A tryptophan set in a loop is the most distinctive residue of this site on the target, ACR from Gammaproteobacteria. The site also includes other loop residues, a helical stretch and a strand tyrosine.

Target sequence: MNYLLSALFALSFSVVAVEDIQFEKEWIKVGHLELEVELALTTEQRARGLMYRDKVENGMLFIYEEERILSFWMLNTKVPLDIAYIKADWTIEPIQFLYPYDKKGKKSQGPAIGALEMPQGWFKAQGLAAGTKIIRCGKKCD

Starting nanobody (VHH): DVQLVESGGGLVQPGGSLRLSCAASESIISEYHMAWYRQGPGEQRELVAVISPDGFTDYADSVKGRFTISRDNAKNMVYLLMSNLRPEDTAVYYCNRLFGGPWGQGTQVTVSS

Predicted starting complex, target first:
Amino acid sequence: MNYLLSALFALSFSVVAVEDIQFEKEWIKVGHLELEVELALTTEQRARGLMYRDKVENGMLFIYEEERILSFWMLNTKVPLDIAYIKADWTIEPIQFLYPYDKKGKKSQGPAIGALEMPQGWFKAQGLAAGTKIIRCGKKCD
Amino acid sequence: DVQLVESGGGLVQPGGSLRLSCAASESIISEYHMAWYRQGPGEQRELVAVISPDGFTDYADSVKGRFTISRDNAKNMVYLLMSNLRPEDTAVYYCNRLFGGPWGQGTQVTVSS
């Protein structure tokens, strides 16, 4: 019996070898809310972000070592997201929308040290807006 | 089908500089996030630098402050300016679209005294 179906071969080419990138989770406070998010600290983690996810339950906190104008994009990202850029004093800028698959960057309004990405509508549903403080708690918020 | 050709590698002493070039066969590269990767002897390929279509850059901690990625979309080129090179930077350097493939031949950088 042949498997040639190697013909399947030709089809098989839709397989993309995506490197396995792991994200640790951390508790944060966003205003009065406590939640556990995935954490992107390395260049590989930040570049991958939330690509290839069928849904986003935890959101993701991105952190850089120094402030600068950040630009985030939705390459290979099908879940609609909102982004809150985070200033060096750990308060957020006005929320911006990120449309699925949009490769055009959405920039921070000023220098930012990071960003919090959540499912679209999450910030509005929680009544959270620009100026909200984010605190990193680690394994547990006190 | 975009072909990417790396060049500019060579033998250099510690503290030296090199500029790597990545030439693309098609102008559509201007719409992609481009990256430099490297693979040292016996190591897995690692992401070194990323540049977005609008010029946002990000770097691995090991090269931050010493390497600069840039692009010239009009010429379909991506560059990696490497300064203050260290023996640990010895590797084959590859250019690609971020999370893309296939890989080219790369360009060898050897830093030795």

All structures and binding outcomes here were computed, not measured. Numbering runs sequentially along each chain, rather than by an antibody scheme.

In the starting model, that tryptophan, Trp73, lay against the binder's CDR1 residue His33. CDR2 ran along the target's Arg68–Ser71 loop, while CDR3 and part of the framework met the helix spanning Thr43 to Arg48.

## Trial 1: Position 56

Put simply, Phe56→Arg was predicted to make the binder stick far less tightly. In the starting design, this CDR2 phenylalanine nestled against target Tyr64, Arg68, Leu70 and Ser71. With arginine, no reliable complex emerged, perhaps because a positive charge had replaced a nonpolar ring beside Arg68. The starting design remained the current lead.

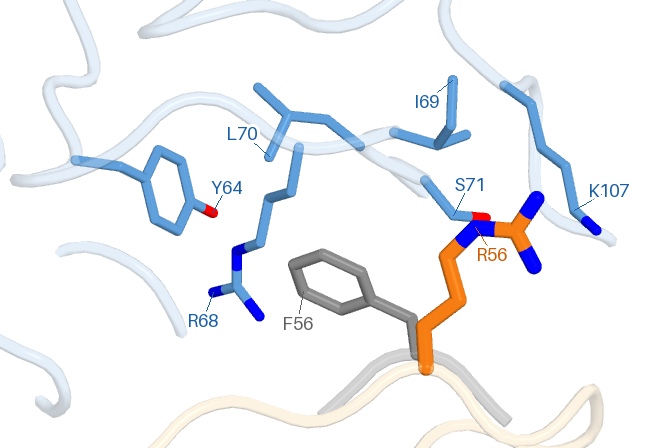
Phe56→Arg is overlaid on the earlier pose, with the old side chain gray, the new one orange, and target residues including Tyr64, Arg68 and Leu70 blue. Dashes in these pictures mark polar contacts in a single prediction; some don't hold up in repeat predictions, and the text doesn't count them.

## Trial 2: Positions 33 and 56

For His33→Asn/Phe56→Asn, predicted affinity went sharply down. The rings that had touched target Trp73 and the Tyr64 patch both became small amides, and the binder could not be placed with confidence. Lost packing was a plausible cause, though neither mutation could be blamed alone. Both were dropped.

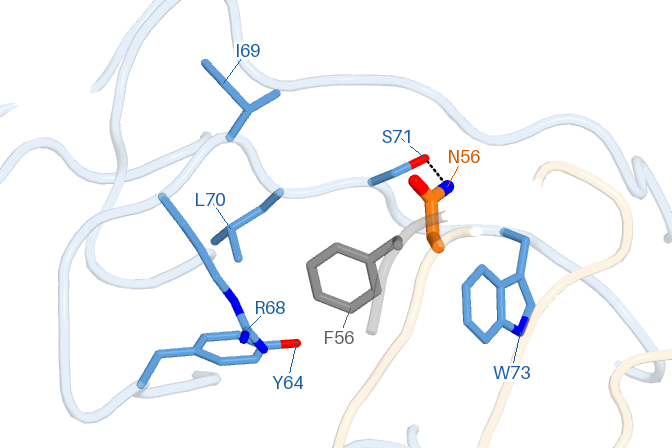
Phe56→Asn is shown with target Tyr64, Arg68, Leu70 and Trp73.

## Trial 3: Positions 98 and 99

Applied to the current lead, Leu98→Val/Phe99→Tyr strongly disfavored modelled binding. In CDR3, Leu98 had rested on target Ala47, and Phe99 on Ala47, Arg48 and Met51. The variant had no dependable binding geometry and was discarded. The shorter valine, the added hydroxyl or both may have spoiled the fit against the helix.

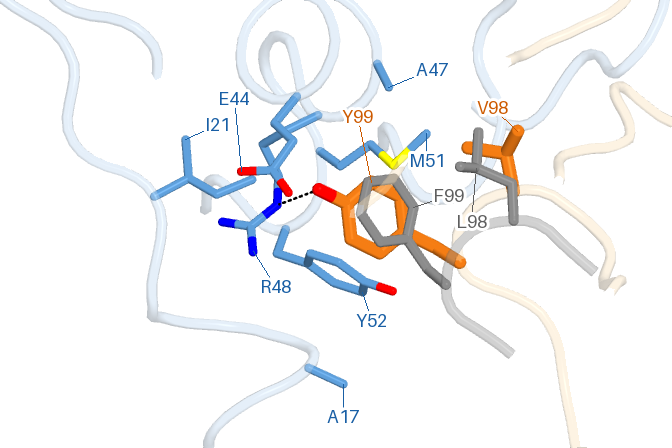
Leu98→Val/Phe99→Tyr is shown with target Ile21, Ala47, Arg48 and Met51.

## Trial 4: Position 56

Phe56→Tyr gave a much looser predicted grip and was not kept. The new ring still touched target Ser71, but met Ile69 and Lys107 instead of Tyr64, Arg68 and Leu70. Tyrosine adds only a hydroxyl, which suggested that the original niche could not accommodate the extra length or polarity.

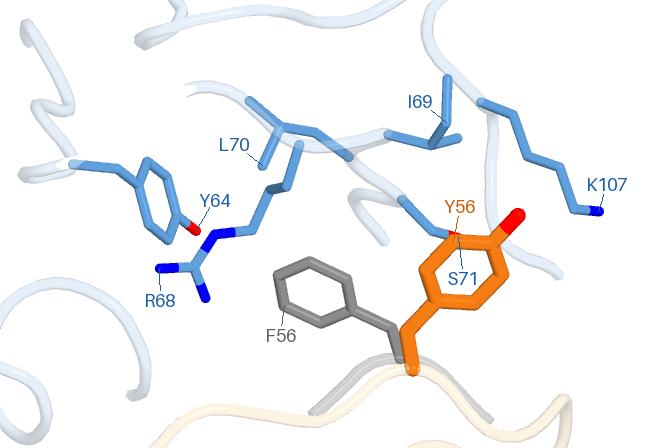
Phe56→Tyr is shown with target Tyr64, Arg68 through Ser71, and Lys107.

## Trial 5: Position 56

Computed affinity fell steeply with Phe56→Ser. The ring's packing around target Tyr64 and Leu70 gave way to an uncertain placement of the binder. Serine was probably too small and polar to cover that surface, and phenylalanine stayed.

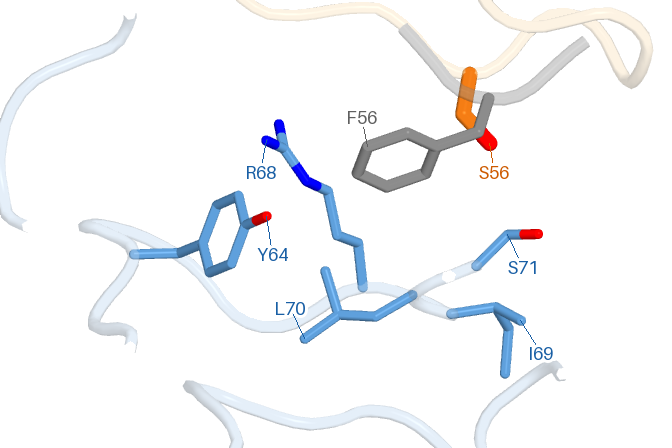
Phe56→Ser appears beside target Tyr64, Arg68, Leu70 and Ser71.

## Trial 6: Positions 53 and 57

Applied to the current lead, Pro53→Ile/Thr57→Asp favored predicted binding. In CDR2, Pro53 had made no consistent contact, whereas isoleucine leaned on target Lys103. Asp57 kept threonine's backbone hydrogen bond to target Arg68 and added a salt bridge to it.

CDR1 also gained hydrogen bonds, one from the Glu31 backbone to target Lys103 and one from His33 to that lysine's backbone. Charge pairing and new packing could both have helped, but their shares were not separated. The double mutant became the current lead.

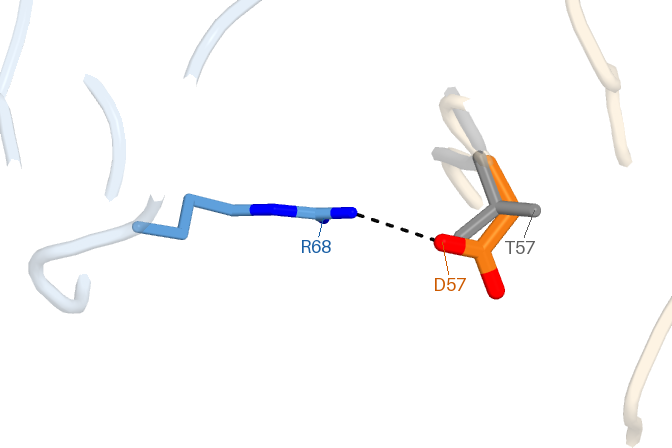
Thr57→Asp is shown with target Arg68.

## Trial 7: Positions 33 and 57

Put simply, His33→Glu/Asp57→Trp was expected to make the binder stick less tightly. Glu33 still touched target Trp73 but lost histidine's contact with Leu75 and its hydrogen bond to Lys103. Binder Glu31 lost its bond to that lysine too. Trp57 kept the backbone bond to target Arg68 but traded the salt bridge for packing. Either set of losses could have explained the decline, and the pair was dropped.

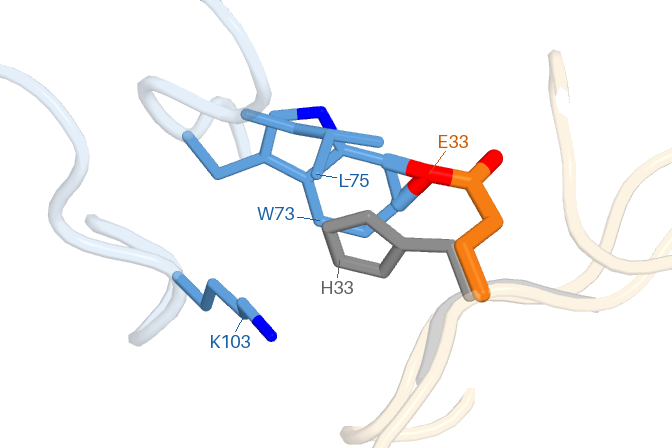
His33→Glu appears with target Trp73, Leu75 and Lys103.

## Trial 8: Position 52

With Ser52→Arg, predicted affinity dropped far below that of the current lead. This small CDR2 residue had sat against target Trp73, and its replacement left no trustworthy model of the complex. Arginine may have been too bulky there, so serine stayed.

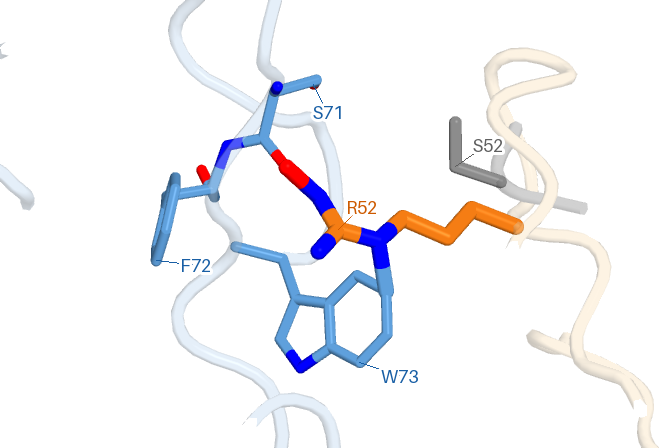
Ser52→Arg is shown with target Ser71, Phe72 and Trp73.

## Trial 9: Position 58

Introduced into the current lead, Asp58→Lys heavily disfavored computed binding. The CDR2 aspartate had touched target Thr43 and formed a salt bridge with Arg46. Reversing its charge likely turned attraction into repulsion, although the variant's placement was too uncertain to show this. Asp58 was retained.

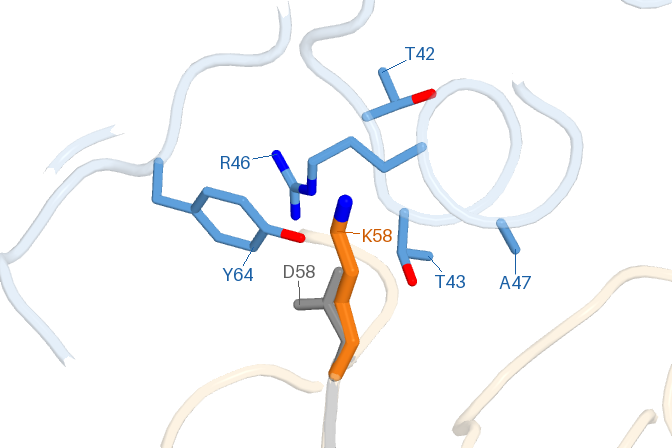
Asp58→Lys is overlaid on the earlier pose beside target Thr43, Arg46 and Tyr64.

## Trial 10: Position 56

Phe56→Leu made the modelled binder hold on far less tightly and was rejected. Leucine kept contact with target Ser71 but lost Tyr64, Arg68 and Leu70. Hydrophobicity alone was apparently insufficient without the ring's reach and flat face.

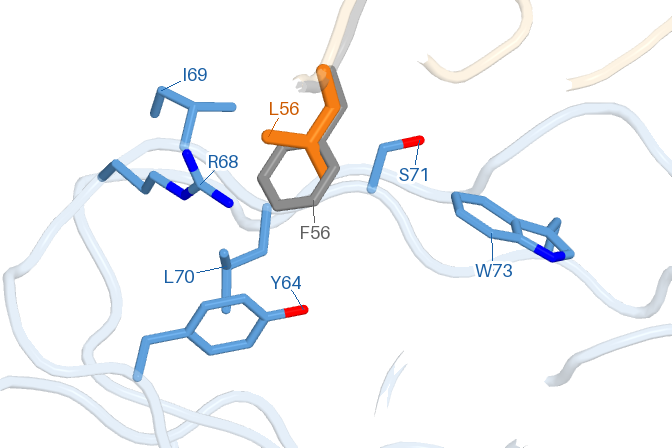
Phe56→Leu appears with target Tyr64, Arg68, Leu70 and Ser71.

## Trial 11: Position 59

Predicted affinity stayed roughly flat with Tyr59→Thr. In the current lead, this CDR2 tyrosine only grazed target Thr43 and Arg46, while threonine made a backbone hydrogen bond to Thr43. Such a bond needs no particular side chain, which may explain the indifference. Tyrosine was kept.

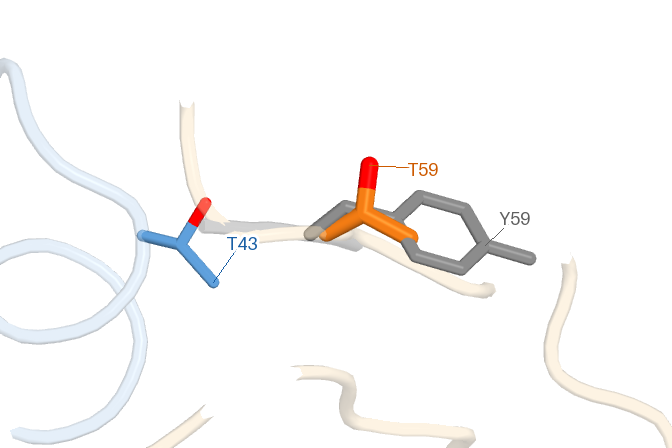
Tyr59→Thr is shown with target Thr43.

## Trial 12: Position 32

Applied to the current lead, Tyr32→Asp favored modelled binding. The CDR1 tyrosine had merely brushed target Lys103, whereas aspartate formed a salt bridge with it. Turning a marginal contact into a charge pair probably supplied the gain, and this variant became the current lead.

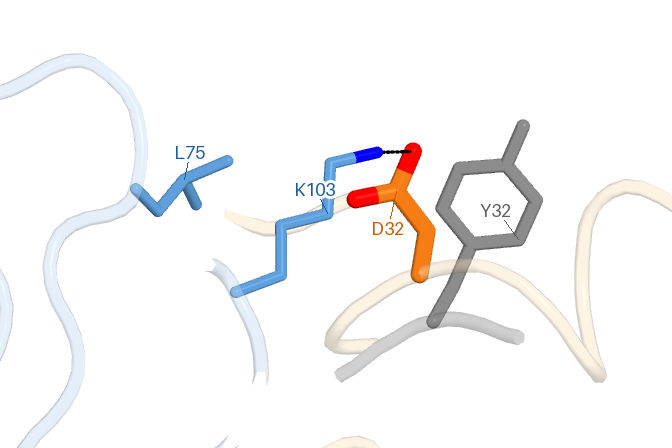
Tyr32→Asp appears beside target Leu75 and Lys103.

## Trial 13: Position 56

Phe56→Ile was predicted to loosen the binder's hold greatly. Like leucine, isoleucine retained only target Ser71, giving up Tyr64, Arg68 and Leu70. A differently branched aliphatic chain seemed no substitute for the ring either, and the current lead stood.

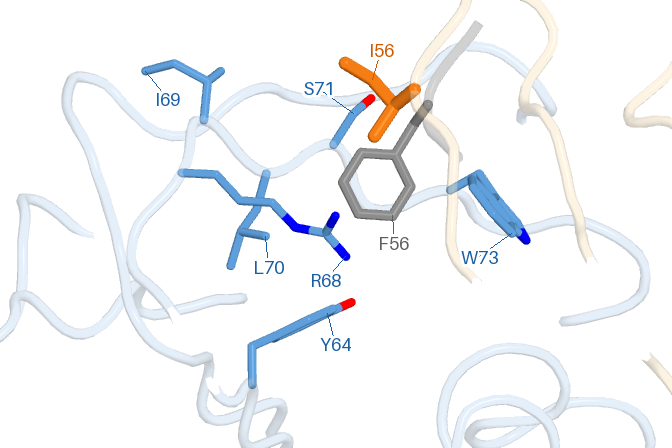
Phe56→Ile is shown with target Tyr64, Arg68, Leu70 and Ser71.

## Trial 14: Position 32

For Asp32→Asn, computed affinity was about level. The salt bridge to target Lys103 became a hydrogen bond, and binder Lys64 came near the like-charged target Arg46. This suggested that position 32 benefited from a short polar partner for the lysine, with a full charge being optional. Asp32 was carried forward.

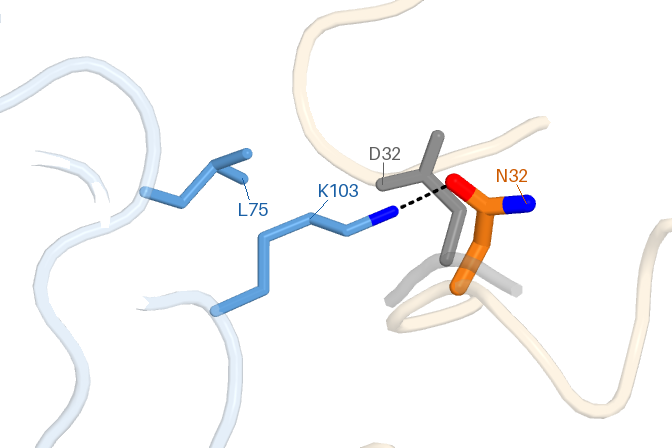
Asp32→Asn appears with target Leu75 and Lys103.

## Trial 15: Position 33

Applied to the current lead, His33→Ile favored predicted binding and was kept. Both side chains lay against target Trp73 and Leu75, so their partners alone did not explain the gain. The binder shifted, however, bringing its Val50 onto Trp73 and its Lys64 near target Arg46. A better nonpolar fit may have outweighed that possible repulsion.

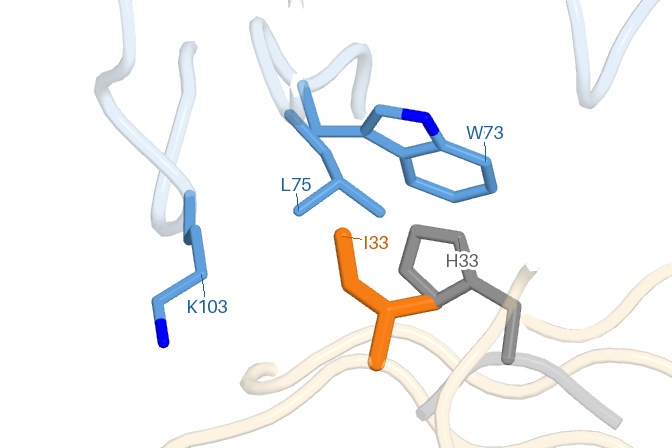
His33→Ile is shown with target Trp73, Leu75 and Lys103.

## The resulting design

The best design carried Tyr32→Asp/His33→Ile/Pro53→Ile/Thr57→Asp. Its predicted binding was far better than the start's, and its interface was modelled with confidence.

Final sequence: DVQLVESGGGLVQPGGSLRLSCAASESIISEDIMAWYRQGPGEQRELVAVISIDGFDDYADSVKGRFTISRDNAKNMVYLLMSNLRPEDTAVYYCNRLFGGPWGQGTQVTVSS

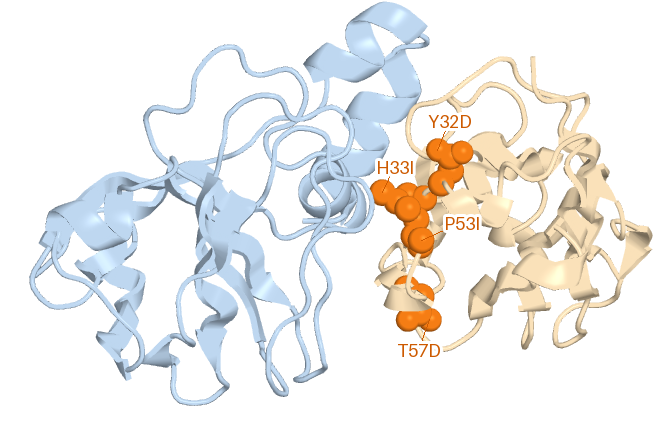
The whole final complex shows the target in pale blue, the binder in pale orange and the mutated side chains as orange spheres.

The predictions favor keeping binder Phe56 against target Tyr64 and the Arg68–Ser71 loop, since every replacement tried fared far worse, even tyrosine. Around target Trp73, they favor nonpolar Ile33 and small Ser52 in the binder. They also favor retaining CDR3's Leu98 and Phe99 against the helix, though these were tested only together.

The target's basic residues are predicted to suit acidic or polar partners: binder Asp58 for Arg46, Asp57 for Arg68, and aspartate or asparagine at position 32 for Lys103. Asp57 shares its credit with binder Ile53, which ended up against target Lys103 and Lys104. The predictions argue against arginine at binder positions 52 and 56, lysine at 58, and glutamate at 33 combined with tryptophan at 57.